# A nanobody against mycobacterial cold shock protein A

The surface covered in this study of probable cold shock protein A, from Mycobacteriaceae, was a sheet of strands bearing exposed aromatic rings, bordered by loops with polar and charged residues. Cold shock proteins typically use such a face to hold single-stranded nucleic acids.

Target sequence: MAQGTVKWFNGEKGFGFIAPDSGDQDLFVHYSEIQGSGFKSLEENQRVQFEVGQGPKGPQATQVSAV

Starting nanobody (VHH) sequence: EVQLVESGGGLVQPGGSLRLSCAASGRTSIIGSEAWFRQAPGQEREFVAGILILFEVTLYADSVRGRFTNSRDNSKNTLYLQMNSLRAEDTAVYYCAAARSFSLTWLTKPEKMDYWGQGTLVTVSS

Predicted complex (target, then binder):
């Protein structure tokens, strides 16, 4: 899995962006990809791990969890 | 390819307003993000405001937050910068830029932009 830092997340809109440690462009993350049993949200500057995929709007992060 | 053409620059008094336009043409469907940068004499280009087009996420430099409003008319592929409460330090050539990416991290970095306009001069002077 890759690692990165949450750049921005909006719980009302249900999506955000992750800056990967690789230095590549930010990855879109939809709240449905956040792993766990509670309220699915991310905090700015939170460290996360994820898989890189492609979505209809470009590269995206999947299977996102806290590190 | 993509062409960007800025307009709306001019001379204005402190406290005044201007609205800049950036018309995009060509293969505009590949554009993921757009931004305004400015360059004063003897300075490097600095980020002013930007937008991730499909996500409608807008970012502002601290120096312009609350005074400038970035917006986009997607049907015309035109980016606008409404500049209010202008100050002498806002004097600069304003550039429109576009990138194929939608990265907020890259939006503030001139070196990550793929396309640039020619620039439009804004002079704020009494």
């Amino acid at each position: 899995m890759a690692q990165g830092t949450v750049k921005w997340f909006n719980g009302e809109k249900g999506f955000g962006f992750i800056a990967p440690d690789s230095g590549d462009q930010d990855l879109f993350v939809h709240y449905s990809e956040i792993q766990g049993s509670g309220f699915k949200s991310l905090e700015e500057n939170q460290r996360v791990q994820f898989e890189v995929g492609q979505g209809p709007k470009g590269p995206q992060a999947t299977q996102v969890s806290a590190v | 390819e993509v062409q960007l053409v800025e307009s709306g620059g001019g001379l204005v008094q402190p406290g005044g307003s201007l609205r800049l336009s950036c018309a995009a043409s060509g293969r505009t469907s590949i554009i993921g993000s757009e931004a305004w940068f400015r360059q004063a004499p003897g300075q490097e280009r600095e980020f002013v405001a930007g937008i991730l087009i499909l996500f409608e996420v807008t970012l502002y430099a601290d120096s312009v937050r609350g005074r400038f409003t970035n917006s986009r008319d997607n049907s015309k592929n035109t980016l606008y910068l409404q500049m209010n409460s202008l100050r002498a330090e806002d004097t600069a050539v304003y550039y429109c830029a576009a990138a194929r990416s939608f990265s907020l991290t890259w939006l503030t970095k001139p070196e990550k932009m793929d396309y640039w306009g020619q620039g439009t001069l804004v002079t704020v002077s009494s």

All structures and binding outcomes here came from computer prediction, and none was measured in the laboratory. Residues were numbered sequentially along each chain, not by an antibody scheme.

The starting nanobody could not be placed on the target with confidence. Each design made one swap in the parent, meaning the best nanobody up to that point, and was compared with it.

## F102W

Swapping F102W in CDR3 was predicted to strengthen binding. Where the phenylalanine version had no reliable placement, the tryptophan lay against the target's F17, D26, L27, F28, G58 and P59 and hydrogen-bonded to the backbone of target K57. An indole offers a broader face than a phenyl ring and adds an NH donor, which together may have anchored the loop. This design became the parent.

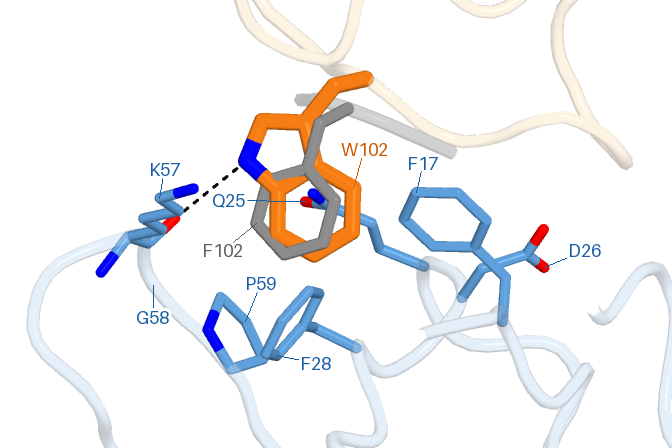
F102W beside target F17, D26, F28, K57 and P59, with the old side chain gray, the new one orange and target residues blue, as in all the close-ups. In every panel, a dashed line is a polar contact in that particular model; only those that persist from model to model count as bonds in the text.

## L104Y

Predicted affinity was higher with L104Y, also in CDR3. Like leucine, tyrosine touched the target's K7, W8 and F17 while its backbone hydrogen-bonded to target D26. A flat ring plausibly suited the aromatic neighbors and the lysine's hydrocarbon stem better. Nearby, the binder's W102 gained a hydrogen bond from its backbone to target Q25 but left G58 and P59, and the binder's S103 lost touch with Q25. The swap was carried forward.

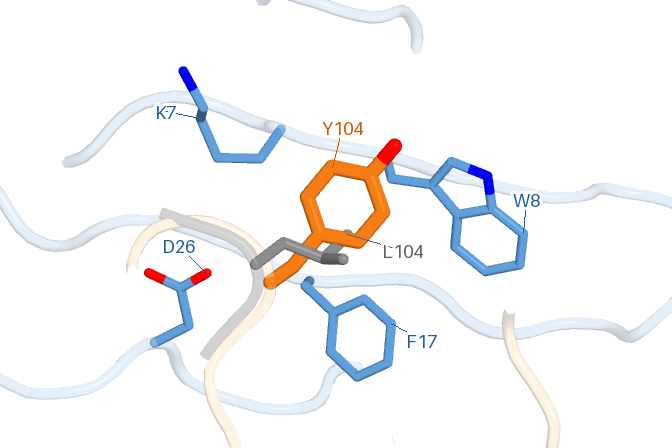
L104Y among target K7, W8, F17 and D26.

## W106Y

The CDR3 swap W106Y came out far behind in the prediction. Tryptophan had rested on the target's loop residues D24 and Q25, whereas tyrosine made only a hydrogen bond to the backbone of target G23. Broad coverage of this loop seemed to matter more than a polar link, and W106 stayed.

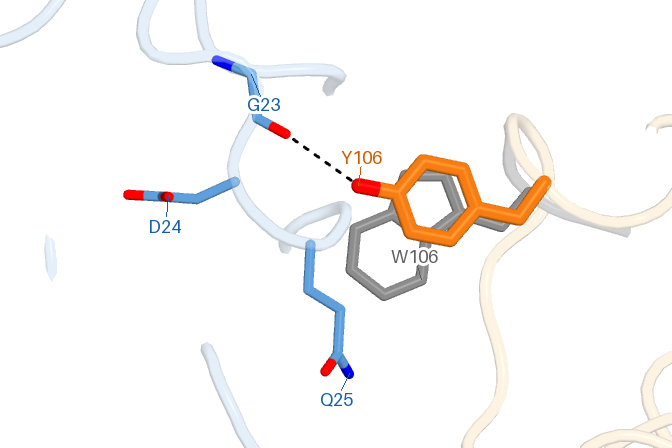
W106Y next to target G23, D24 and Q25.

## L54V

In CDR2, L54V left predicted affinity essentially unchanged. Both leucine and the shorter valine leaned on the target's K57, suggesting that side-chain length mattered little here. The parent kept its leucine.

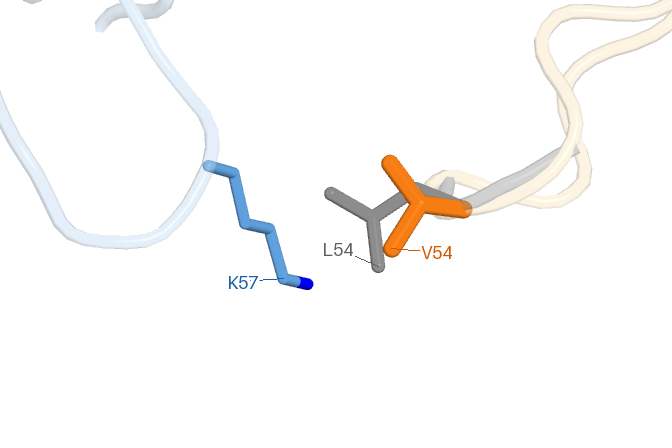
L54V beside target K57.

## Y104H

Y104H was predicted to impair binding severely. Tyrosine had fitted against the target's K7, W8 and F17, but with histidine the complex could no longer be modelled confidently. Since leucine had been tolerated, the site probably needed hydrophobic bulk, which a small, polar ring did not supply. The swap was dropped.

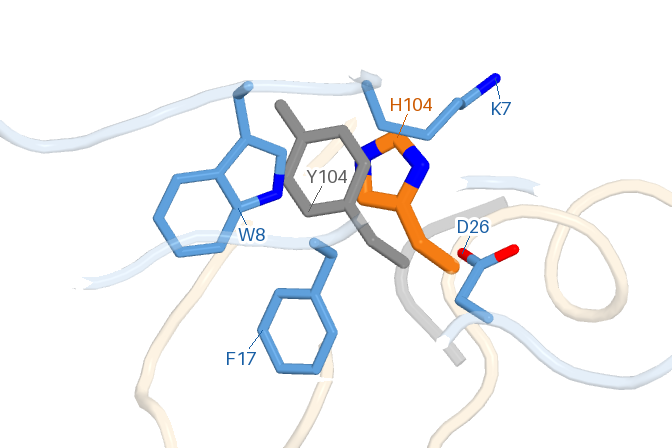
Y104H with target K7, W8, F17 and D26.

## V57G

Predicted affinity was much lower after V57G in CDR2. The binder's valine had nestled against the target's W8, F15 and F17, and without it the nanobody's position became uncertain. Glycine presumably left those rings uncovered and may also have loosened the loop. Valine was retained.

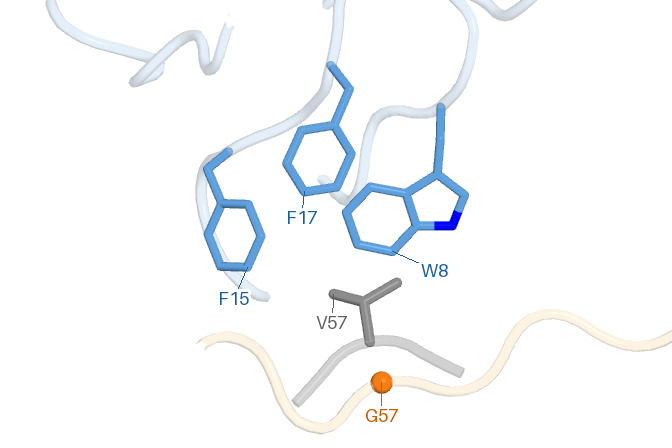
V57G, laid onto the parent's pose, near target W8, F15 and F17.

## F55I

Another CDR2 swap, F55I, was predicted to weaken binding greatly. Phenylalanine had reached the target's F15, F17, F28 and K57, while the isoleucine design found no dependable binding mode. Hydrophobicity alone was apparently insufficient, as a branched chain lacks a ring's reach and flat face. F55 remained.

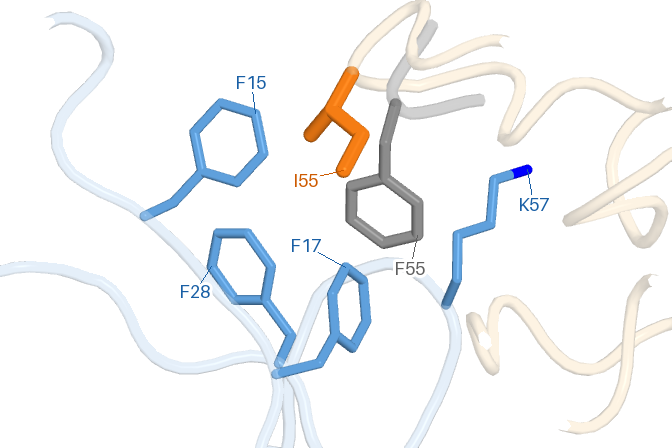
F55I among target F15, F17, F28 and K57.

## L54F

L54F came out about level with the parent in the prediction. Phenylalanine met the target's K57, just as leucine had, and its extra surface found no new partner. The swap was not adopted.

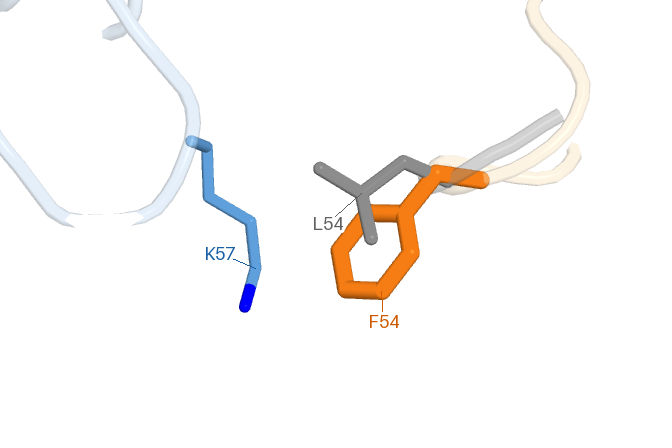
L54F beside target K57.

## W106K

W106K was predicted to diminish binding sharply. Lysine might seem a natural partner for the target's acidic D24, but it hydrogen-bonded only to that residue's backbone. Tryptophan's coverage of D24 and Q25 disappeared, and the binder's S103 no longer pressed against target D26. As with tyrosine, a hydrogen bond seemed a poor exchange for the indole's surface, so the parent stood.

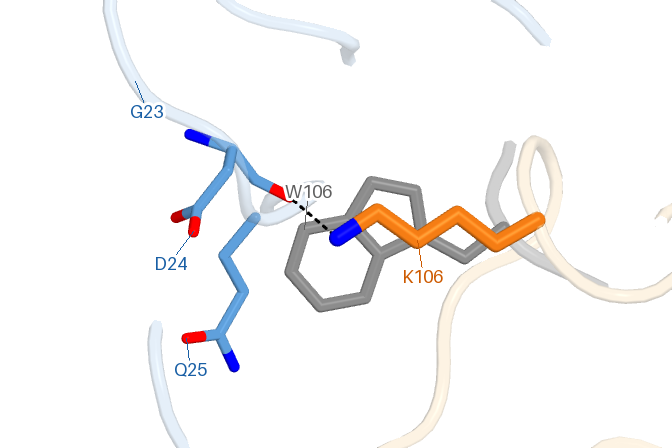
W106K next to target G23, D24 and Q25.

## W102R

With W102R, predicted affinity was far lower. Tryptophan had spanned the target's F17, D26, L27 and F28 and bonded to the K57 backbone, whereas arginine left the docking unresolved. Arginine can donate hydrogen bonds and stack on rings, but it was likely too flexible and too costly to bury here. It was discarded.

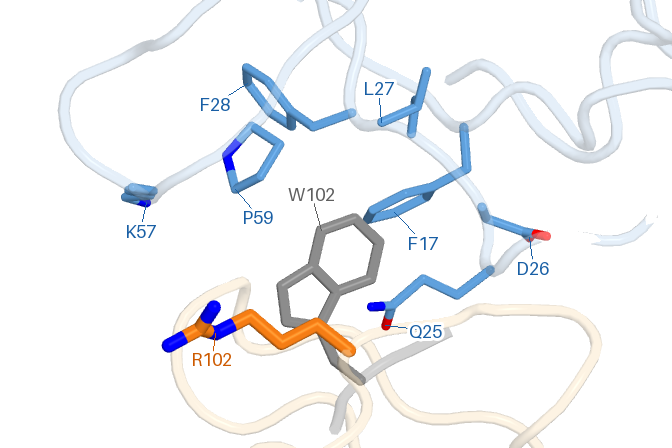
W102R among target F17, D26, L27, F28 and K57.

## Y104A

Y104A fell well behind the parent in the prediction. Tyrosine's contacts with the target's K7, W8 and F17 gave way to an uncertain placement. Alanine could in principle have kept the backbone hydrogen bond to target D26, so the result again pointed to a need for hydrophobic bulk. Tyrosine stayed.

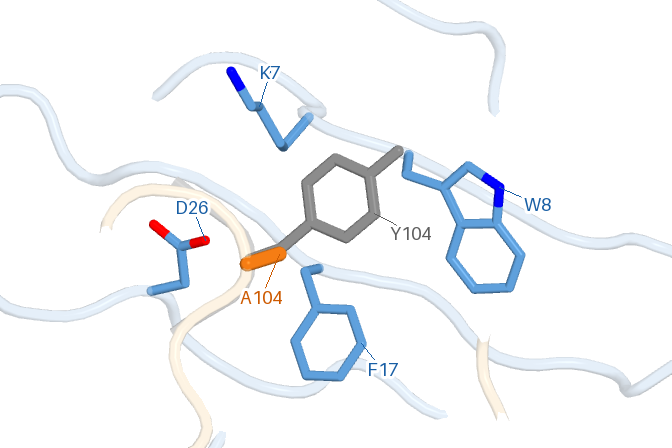
Y104A with target K7, W8, F17 and D26.

## S101V

S101V, in CDR3, was predicted to improve binding. Serine had only grazed the target's Q25, while valine settled against it. Glutamine has methylene groups beneath its polar tip, and a small nonpolar neighbor may have made better use of that surface. This design became the parent.

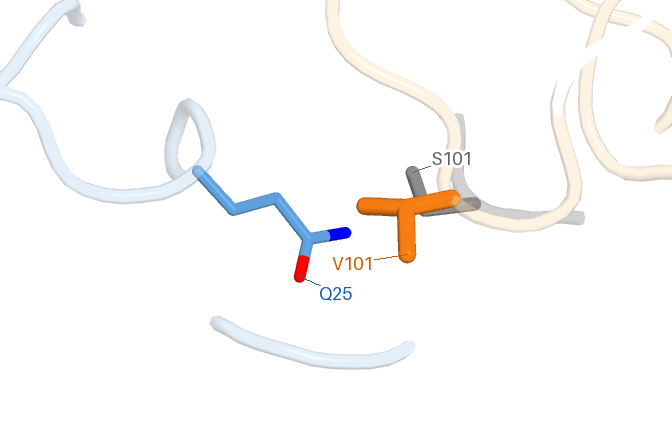
S101V beside target Q25.

## S103Q

The CDR3 swap S103Q was predicted to weaken binding substantially. Serine had sat against the target's D26 and hydrogen-bonded to its side chain. Glutamine bonded to the D26 backbone instead and touched both Q25 and D26, and the binder's T105 gained contact with target K7 and D26.

However, the binder's W102 lost its backbone hydrogen bond to target Q25, and W106 came away from target D24 and Q25. The longer side chain appeared to have pushed its neighbors out of place, and serine was kept.

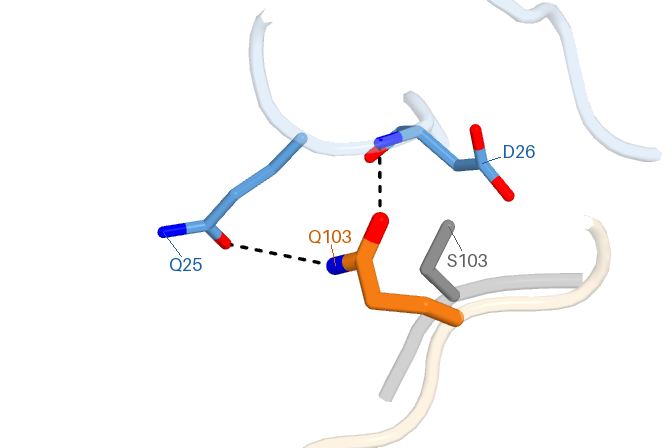
S103Q next to target Q25 and D26.

## F55N

Predicted affinity was markedly lower with F55N. Phenylalanine's contacts with the target's F15, F17, F28 and K57 were replaced by no trustworthy arrangement at all. A small polar amide was presumably a poor match for those rings, and together with isoleucine it suggested a need for an aromatic side chain. The parent was unchanged.

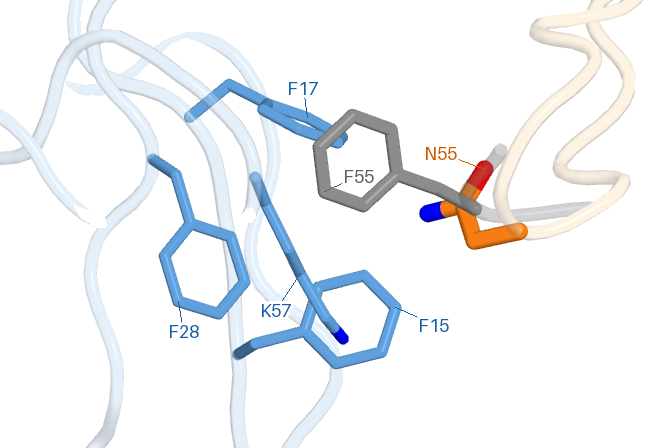
F55N, laid onto the parent's pose, near target F15, F17, F28 and K57.

## M113Y

M113Y, late in CDR3, was predicted to boost binding. Neither methionine nor tyrosine touched the target consistently, so the contacts did not explain the gain. An effect on the loop's shape was possible but unproven. The swap was carried forward.

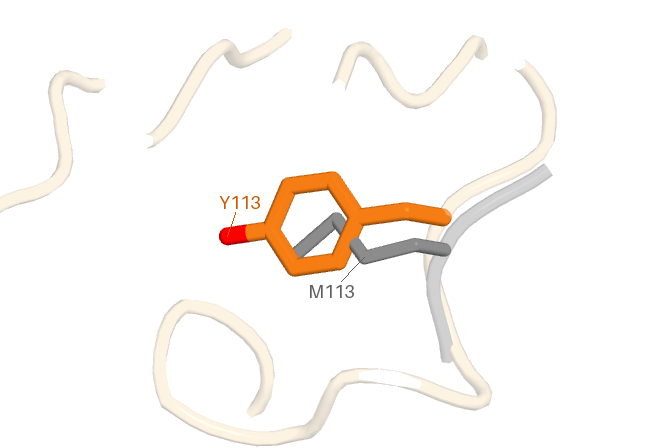
M113Y, with no target residue close enough to be drawn.

## W102Y

W102Y was predicted to impair binding heavily. Tyrosine kept the contact with target F17 and the hydrogen bond from its own backbone to Q25. It lost tryptophan's close fit against target D26 and F28, and traded the bond to the K57 backbone for bonds to the backbones of F28 and P59. The binder's V57 also slipped off target F17. As with phenylalanine, a single ring seemed unable to fill the site, and tryptophan remained.

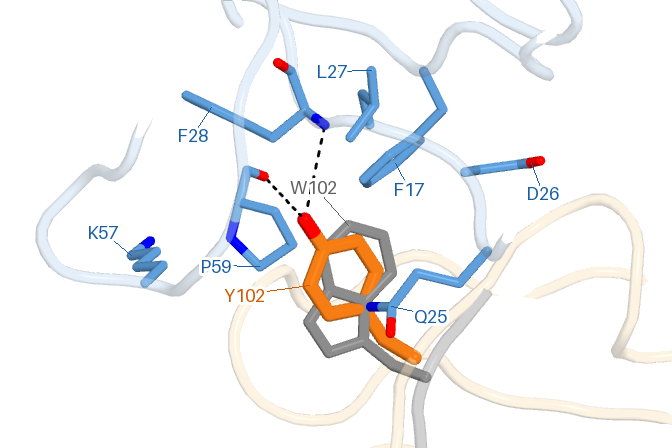
W102Y among target F17, Q25, D26, F28, K57 and P59.

## L52G

The CDR2 swap L52G came out a long way behind in the prediction. Leucine had touched only the target's F17, yet the glycine design could not be docked with any certainty. The leucine may have both helped enclose that ring and supported its own loop. It was retained.

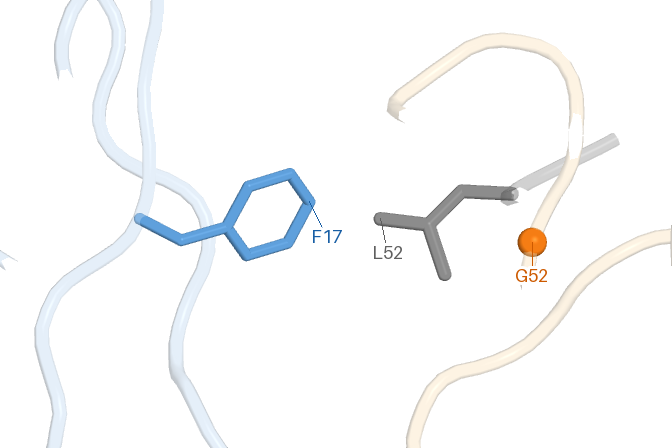
L52G beside target F17.

## L54Q

L54Q made no appreciable difference to predicted binding. Glutamine merely brushed the target's K57, on which leucine had rested. Weakening that contact at no evident cost suggested that it contributed little, and the parent kept leucine.

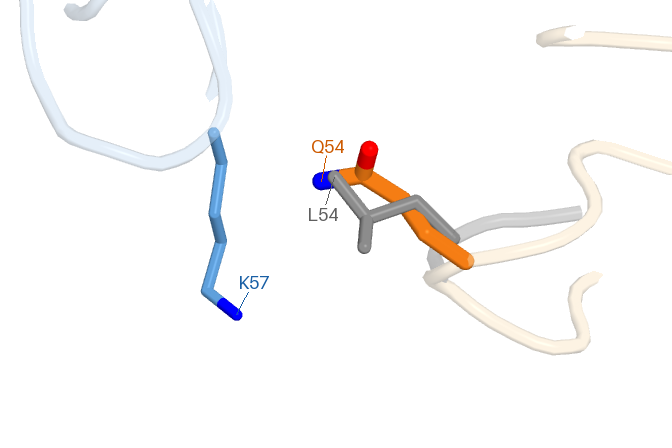
L54Q beside target K57.

## What the target wanted from a binder

The best design carried S101V, F102W, L104Y and M113Y. Its predicted affinity was far higher than that of the starting nanobody, and its interface was modelled with confidence.

Final nanobody sequence: EVQLVESGGGLVQPGGSLRLSCAASGRTSIIGSEAWFRQAPGQEREFVAGILILFEVTLYADSVRGRFTNSRDNSKNTLYLQMNSLRAEDTAVYYCAAARVWSYTWLTKPEKYDYWGQGTLVTVSS

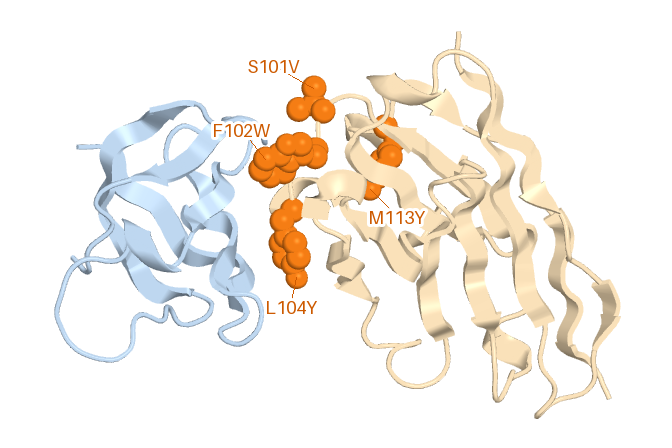
The whole final complex, with the target pale blue, the binder pale orange and the side chains that differ from the start as orange spheres.

The predictions favored a hydrophobic cover over the target's W8, F15, F17 and F28, with F17 at its center. CDR2 supplied a phenylalanine ring at binder position 55 and aliphatic side chains at 52 and 57, where glycine was the only alternative tried. CDR3 supplied tryptophan at 102, combining breadth with a hydrogen bond to the target's backbone, and a large, mostly hydrophobic residue at 104, where tyrosine led leucine.

Along the target's D24 to D26 loop, the predictions favored valine at binder position 101, a small serine at 103 and tryptophan at 106. The binder's S103, Y104 backbone and T105 all hydrogen-bonded to target D26, although T105 was never varied. Position 54 tolerated every side chain tried, and tyrosine was preferred at 113 for reasons the contacts did not reveal.

The swaps to avoid, by these predictions, were those that shrank the hydrophobic cover or put polar or charged groups in its place, replaced either tryptophan, or crowded position 103. New hydrogen bonds did not make up for the loss of close-fitting surface.